The target is a thiopurine S-methyltransferase from the Bacteroidota/Chlorobiota group, possibly one domain of it: MNQFDQNFWNSRWENGETGWDIGEASSPIAEYFLQVENKEVKILIPGCGNAHEAELLLEEGFTKITLLDIAQKACEVISQKFSHHEVEVICEDFFEHQGKYNIIVEQTFFCALDPVLRAKYVEKMHDLLAENGKIIGVMFNKDFGNPFPPFGGNIEEYKSLFSEKFEIKTLENCYNSIKPRQNTEVFINFTKK

The starting design is an 87-residue minibinder: MSPEDRRLAARLREMTKAERRTLFHPLRQEKMQLVHQAFEAAPDDAPPTMAEAQAKEQLKGNPRYQELARKVALISRVLRFGREALN

This is the structural model for those sequences.
């Protein structure tokens, strides 16, 4: 039973309960994409929220961006925000989505999922990635102890969860995060096997 | 639009996309350095919401940060929407 369905996320958006929005793309993710020379890679951002990472990608000249969110209100806001771009905005359940991408950006989406869905998340990420595709992003390295999102995790769990389907290129504490996030976030680079 | 913003807009009109990014990157980097510095002022054990509130208050009172935020926002719009963002 998924307590955190479309109705849950629509309600939070309608009430302005968007949470941890500092108005900027994450520093670790920004630093990664500054190094990427090929701007034609296909990029998916699931659970994109306010889509600050998409702003970063457009600023850097990336041209093949798909934004995915289950919350109808979020998708309406995002569609208006990017209405003059070739940015694809899709409003659907991540687990129903189909496509093939070179890079999938993970930021605050994994932690929003019911933990029972984590194995299914790994399978779906693998299915959505093209040959040699990768997950780039940040995940929590902290136990929040709450029965509601955000749900935490740890490095040992991520190794166990991802290692069968992914090569773990990077799974390290973020050094370029703001201080409150330091030691609570890891930067990930997981390449599809 | 302030007179300073008008001057920046005029410069941006004459720049290529690559030139705009070359101008943009150091400004965004300095802006983010100020954000990091504001968060460093919080106690190590401060709740994240308190650290955020304290950082926002410090940045609000920082003239250099406010100048960078305006410039970065303008250049970002041009990078995302093209020259049309200046009309």
């Amino acid at each position: 039973m998924n307590q955190f369905d479309q109705n849950f996320w629509n309600s939070r958006w309608e009430n302005g309960e968007t949470g941890w929005d500092i108005g900027e793309a994450s520093s670790p993710i920004a630093e990664y994409f500054l190094q990427v020379e090929n701007k034609e890679v296909k990029i998916l951002i699931p659970g994109c929220g306010n889509a600050h990472e998409a702003e970063l990608l457009l600023e850097e000249g990336f041209t093949k961006i798909t934004l995915l969110d289950i919350a109808q209100k979020a998708c309406e806001v995002i569609s208006q925000k990017f209405s003059h771009h070739e940015v694809e905005v899709i409003c659907e359940d991540f687990f129903e989505h189909q496509g093939k991408y070179n890079i999938i950006v993970e930021q605050t989406f994994f932690c929003a999922l019911d933990p029972v869905l984590r194995a299914k998340y790994v399978e779906k990420m693998h299915d959505l990635l093209a040959e040699n595709g990768k997950i780039i992003g940040v995940m929590f390295n902290k136990d929040f102890g709450n029965p509601f999102p955000p749900f935490g995790g740890n490095i040992e769990e991520y190794k166990s969860l991802f290692s069968e389907k992914f090569e773990i290129k990077t799974l390290e504490n973020c050094y370029n995060s703001i201080k409150p996030r330091q030691n609570t976030e890891v930067f990930i680079n997981f390449t599809k096997k | 639009m302030s007179p300073e913003d008008r001057r920046l807009a005029a410069r941006l009109r004459e720049m290529t996309k690559a030139e705009r990014r070359t101008l943009f990157h150091p400004l965004r980097q300095e802006k983010m350095q100020l954000v990091h510095q504001a968060f460093e002022a919080a106690p190590d054990d401060a709740p994240p919401t308190m650290a955020e509130a304290q950082a926002k208050e410090q940045l609000k009172g920082n003239p250099r940060y406010q100048e960078l935020a305006r410039k970065v926002a303008l250049i970002s719009r041009v990078l995302r929407f093209g020259r049309e963002a200046l009309n």

The site has an acidic side, with target E24, E55, E59 and E60, and a stretch where nonpolar I178 and P180 flank K179. Binder helix 2 spans both, while helix 4 lies against target E59 and its neighbors. All structures and binding effects described here are computed predictions, not measurements. Each step makes several substitutions in the baseline, the best design so far, and is compared with it.

## Step 1: R21F, F24K, A42E

In the binder, R21 hydrogen-bonds to the backbone of target E59 and packs on E60, F24 rests on E59, and the backbone of A42 bonds to target K179. Replacing them is predicted to impair binding severely. No reliable pose emerges. Phenylalanine cannot supply arginine's hydrogen bond, which may matter, but the three effects cannot be separated.

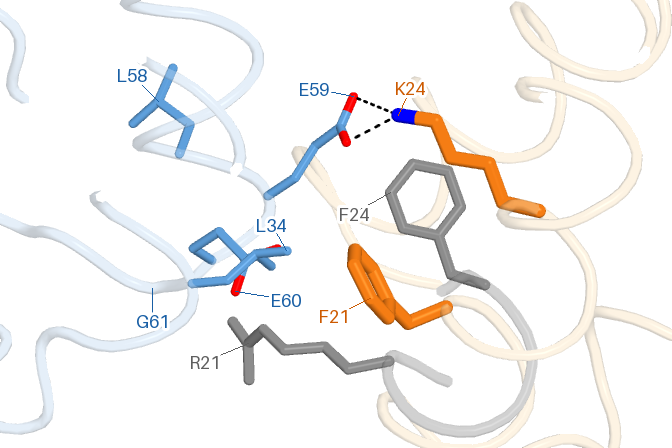
R21F and F24K near target E59 and E60, with old side chains gray, new ones orange and target residues blue. Throughout, dashed lines are the polar contacts of just the one model drawn; the description keeps to bonds found in a majority of the models.

## Step 2: R28H, K31H, D44Y

Binder R28 grazes target L56, E59 and E60, while K31 and D44 form salt bridges with target E24 and K179, respectively. The variant comes out far behind in the prediction, and its placement is uncertain. Histidine is shorter than arginine or lysine and mostly neutral, and tyrosine is uncharged, so lost charge pairing is a likely cause.

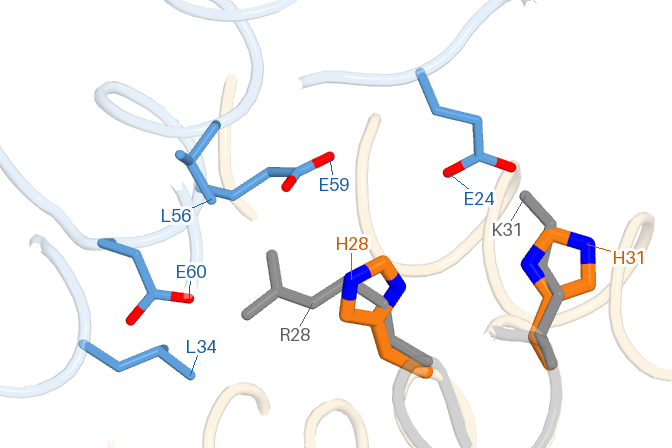
R28H and K31H, laid onto the baseline pose, near target E24, E59 and E60.

## Step 3: R21N, S76E, R80Y

Binder R21 and S76 both hydrogen-bond to target E59, and R80 lies against target E55, L58 and E59, its backbone bonded to H85. Predicted affinity falls sharply, with no dependable pose. Removing two arginines and adding a glutamate beside target E59 probably makes the binder a poorer match for this acidic surface.

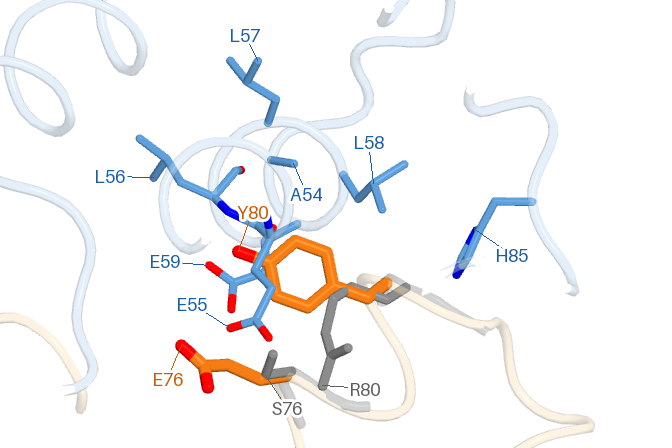
R80Y and S76E, overlaid on the baseline pose, near target E55, L58, E59 and H85.

## Step 4: R20I, H25R, A73G

Binder H25 packs on target L34 and E60 and hydrogen-bonds to E60, whereas R20 and A73 make no lasting target contact. Together the substitutions are predicted to improve binding greatly, and this variant becomes the baseline.

R25 forms a salt bridge with target E60, while I20 and G73 stay out of contact. Binder R28 now packs on target L56, and M32 and H36 reach target S27, though H36 and R80 lose some packing. A full positive charge facing E60 is the most plausible source of the gain, but H25R is not tested alone.

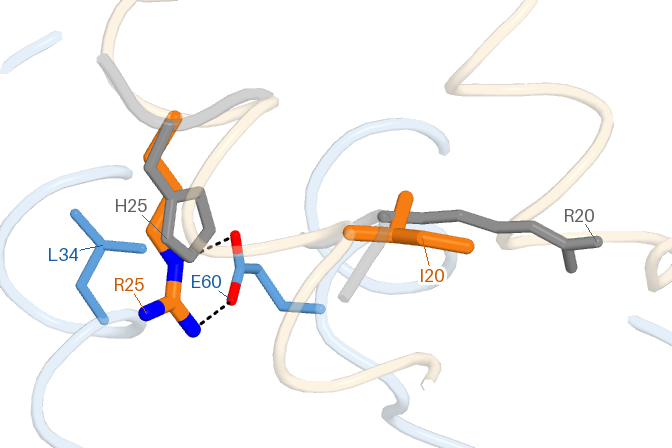
H25R and R20I, shown with target L34 and E60.

## Step 5: R21I, V35I, E40L

Binder R21 still bonds to the backbone of target E59, V35 brushes target I22 and E24, and E40 packs on target K179 and bonds to it through its own backbone. Predicted affinity is much lower, and the binder finds no well-defined position. Isoleucine cannot replace R21's hydrogen bond, and leucine removes a negative charge near K179; either could contribute.

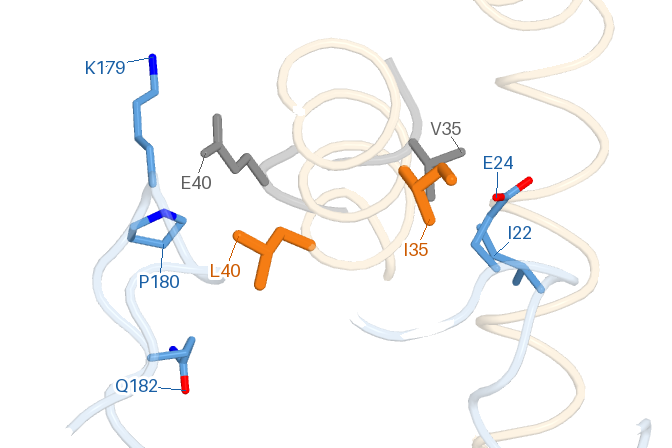
E40L and V35I near target I22, E24, K179 and P180.

## Step 6: R28D, K31H, E52D

In the baseline, R28 forms salt bridges with target E59 and E60, K31 pairs with target E24, and E52 lightly touches target G19 and D21. These substitutions are expected to hurt badly. There is no trustworthy pose to inspect, but aspartate at 28 would probably repel the glutamates that arginine attracts. As in step 2, K31H also takes away a dependable charge opposite E24.

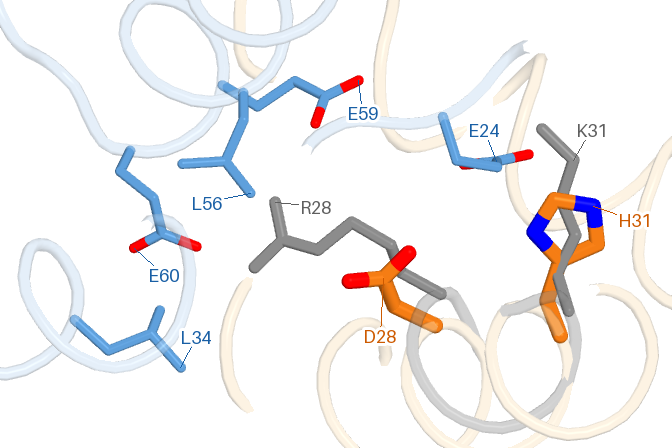
R28D and K31H, placed on the baseline pose, near target E24, E59 and E60.

## Step 7: R21Q, F24Y, R28Q

Binder R21, F24 and R28 all converge on target E59, with both arginines also contacting E60. The variant lands far behind in the prediction, without a settled pose. Glutamine can donate hydrogen bonds but carries no charge, which suggests that polarity alone is insufficient here. The effect of the tyrosine hydroxyl is unknown.

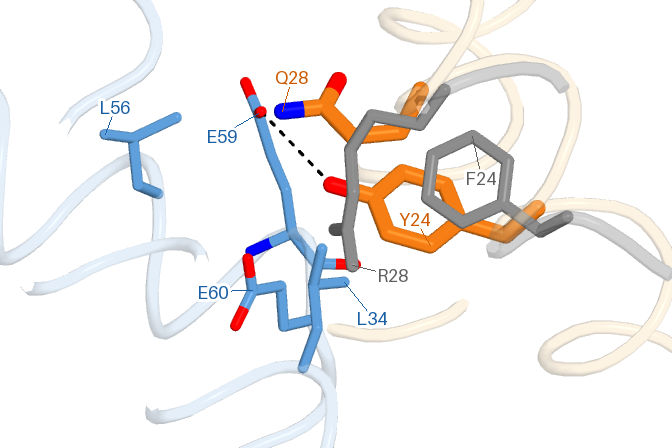
R28Q and F24Y near target L56, E59 and E60.

## Step 8: R21K, F24H, L79S

Binder F24 and L79 pack against target E59, and R21 bonds to its backbone. Predicted affinity drops steeply, and no pose can be assigned with confidence. Lysine preserves the positive charge, so charge is probably not the whole story. The loss may reflect arginine's hydrogen-bonding geometry, or the removal of nonpolar cover from the carbon chain of E59.

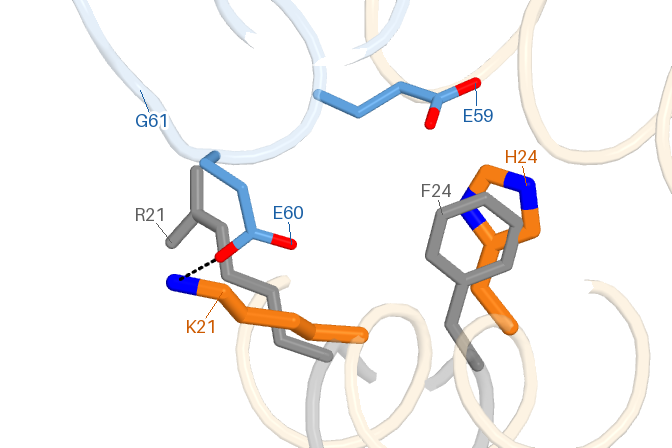
R21K and F24H beside target E59, E60 and G61.

## Step 9: H36Q, F39W, R70E

Binder H36 hydrogen-bonds to target S27 and packs on I178, F39 sits against target I22, I178 and P180, and R70 has no stable contact. The combination is predicted to impair binding.

Q36 keeps I178 but loses the bond to S27, and W39 retains its partners and adds target K179. E70 stays out of contact. Binder R80 rearranges, giving up a salt bridge with target E55. The lost polar contacts may outweigh anything the larger ring adds.

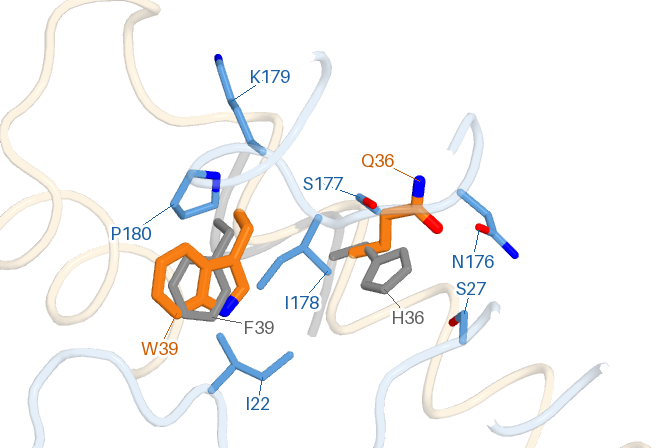
F39W and H36Q with target I22, S27, I178, K179 and P180.

## Step 10: K31F, A42V, L79P

Binder K31 pairs with target E24, A42 just reaches target K179, and L79 packs on target E59. Predicted affinity is far lower, and the model offers no firm placement. Phenylalanine cannot form the salt bridge, and proline may distort helix 4 because it lacks the backbone NH that a helix uses for hydrogen bonding.

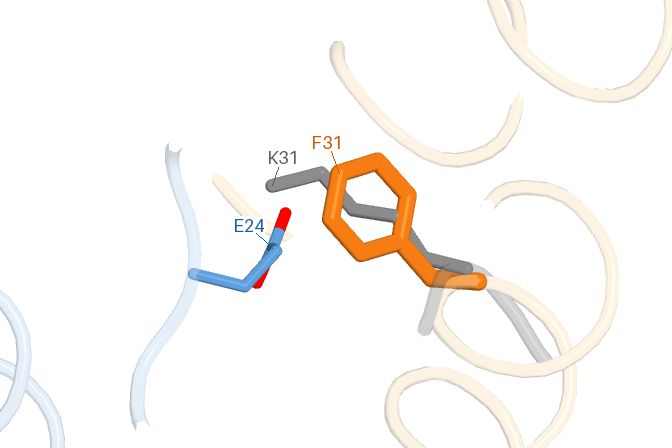
K31F, superimposed on the baseline pose, beside target E24.

## Step 11: K31R, F39Y, R80L

Binder K31 pairs with target E24, and F39 packs on target I22, I178 and P180. R80 now forms salt bridges with target E55 and E86, packs on L58 and F82, and bonds to the backbone of target K81. The variant comes out well behind the baseline in the prediction.

R31 keeps the salt bridge, Y39 loses I22, and L80 retains only L58. The disappearance of R80's polar network is the likeliest explanation, although the other substitutions may share the cost.

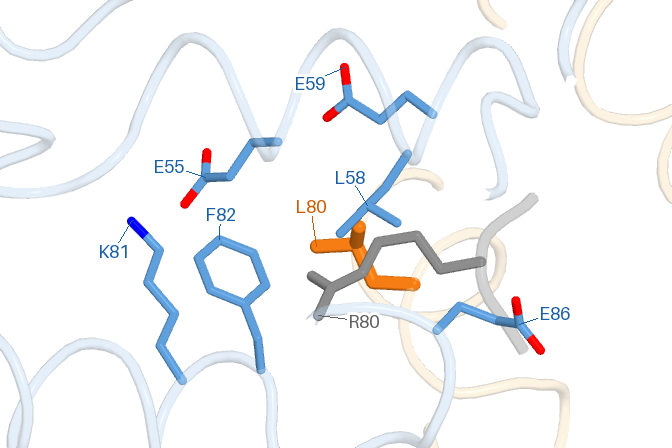
R80L with target E55, L58, K81, F82 and E86.

## Step 12: F24H, E52R, S76G

Binder F24 and S76 both pack on target E59, S76 also hydrogen-bonds to it, and E52 skims target G19 and D21. The substitutions are expected to hurt considerably.

H24 still packs on E59, and R52 gains a hydrogen bond to the backbone of target D21. G76 only grazes E59, and binder R80 loses its salt bridge with target E55. The new bond apparently cannot offset a looser hold by helix 4.

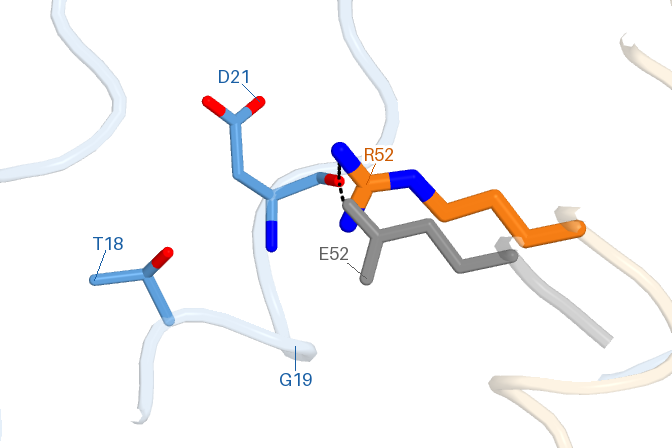
E52R near target T18, G19 and D21.

## Step 13: E30R, A41L, E57R

Binder E30 and A41, in helix 2, and E57, in helix 3, have no persistent contact with the target. Predicted affinity rises, and these substitutions join those of step 4 in the baseline.

The new side chains make no steady contact either, but the pose shifts. Binder R28 exchanges its salt bridge with target E60 for bridges with E24 and E55, K31 adds packing on E24, and R21 lets go of target E59 and E60. Replacing glutamates with arginines may favor the acidic site at long range, but direct contacts do not explain the shift.

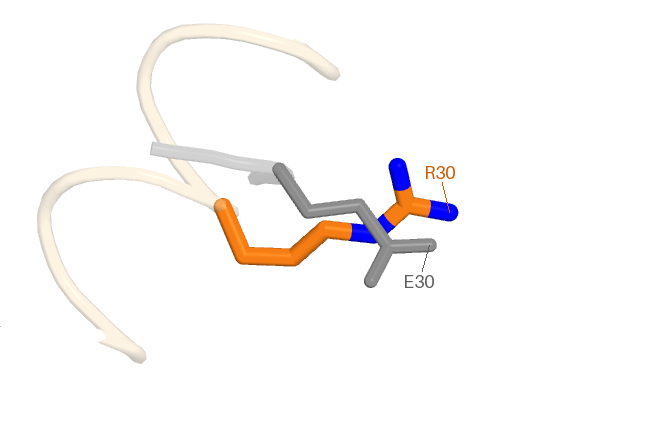
E30R, with no target residue close enough to be drawn.

## Step 14: F24L, M32I, E40Q

Binder F24 packs on target E59, M32 on target E24 and A30, and E40 on target K179, to which its backbone also bonds. This set is predicted to impair binding greatly.

L24 and Q40 keep those contacts, but I32 only brushes target E24 and S27. The pose slips toward its earlier arrangement, with binder R28 leaving target E24 and E55 for E60. Short, branched isoleucine may lack methionine's reach, and Q40 no longer offers K179 an opposite charge.

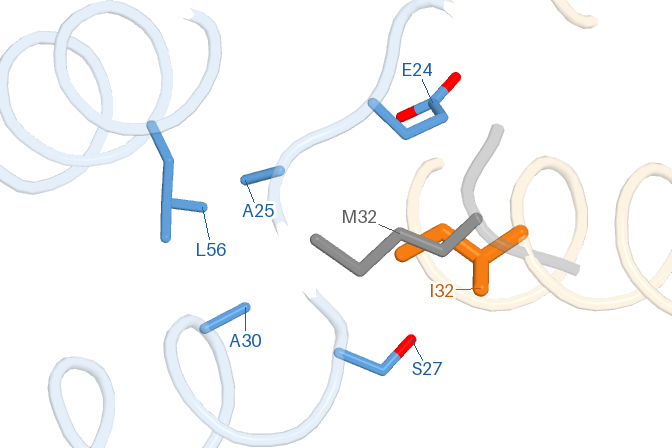
M32I near target E24, S27 and A30.

## Step 15: F39W, R64E, Y65F

Binder F39 lies against target I22, I178 and P180, while R64 and Y65 have no regular target partner. The variant comes out behind in the prediction.

W39 loses I22, E64 and F65 stay out of contact, and binder R28 again trades target E24 and E55 for E60. Tryptophan also accompanies a loss in step 9, but both variants replace an arginine with glutamate too, so ring size and overall charge remain competing explanations.

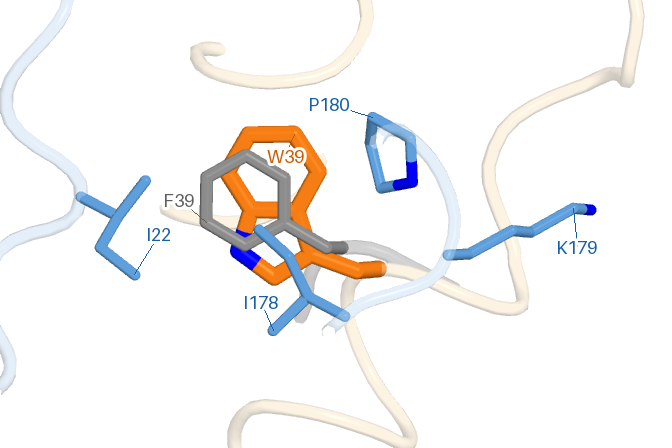
F39W with target I22, I178, K179 and P180.

## Step 16: R25M, A42D, M50L

Binder R25 packs on target L34 and pairs with E60, the backbone of A42 bonds to target K179, and M50 grazes target I22 and P180. Predicted affinity falls a long way, leaving no reliable pose. Methionine offers length without charge, so the result fits an important R25 salt bridge, though it does not isolate it.

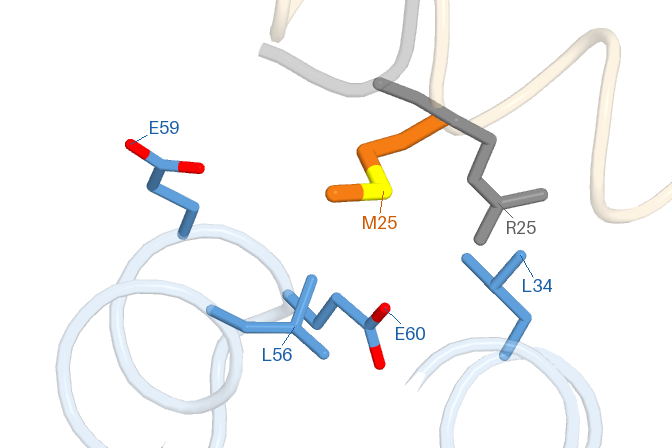
R25M near target L34, L56, E59 and E60.

## What the target wants

The best design comes from step 13, carries R20I, H25R, E30R, A41L, E57R and A73G, and is predicted to bind far better than the start: MSPEDRRLAARLREMTKAEIRTLFRPLRQRKMQLVHQAFELAPDDAPPTMAEAQAKRQLKGNPRYQELARKVGLISRVLRFGREALN

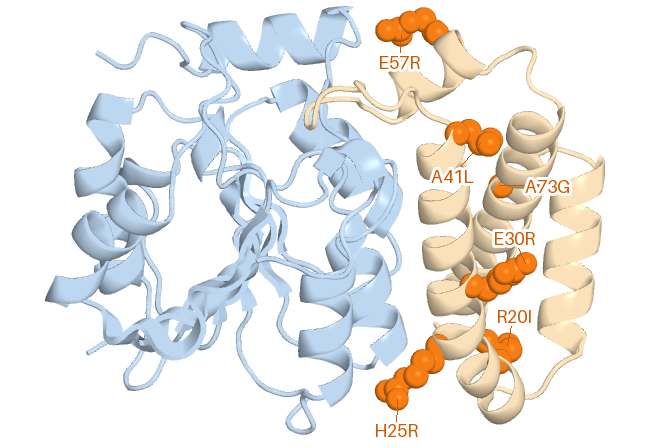
The final complex, with the target pale blue, the binder pale orange and side chains that differ from the start as orange spheres.

In this confidently modelled interface, the predictions favor long, positive side chains facing the target's glutamates. Binder R25 pairs with target E60, R28 with E24, E55 and E59, K31 with E24, and R83 with E55 and E59. Every variant replacing R21 or R80 also fares much worse in the prediction, although neither is a main contact in the final pose.

The predictions also favor nonpolar packing alongside these charges: binder F24 on target E59, M32 on target E24 and A30, and F39 on target I22, I178 and P180. Binder H36 supplies a hydrogen bond to target S27. Target K179 takes the opposite charge from binder D44, plus backbone bonds from E40 and A42. Binder P48 and T49 cover target F144, and the backbone of E52 bonds to that of target D21.

The predictions argue against neutral or acidic replacements for the basic residues, glutamate or glycine at binder position 76, proline in helix 4, and larger rings at 39. Because every step combines substitutions, these preferences are inferences from patterns, and none is established for a single position.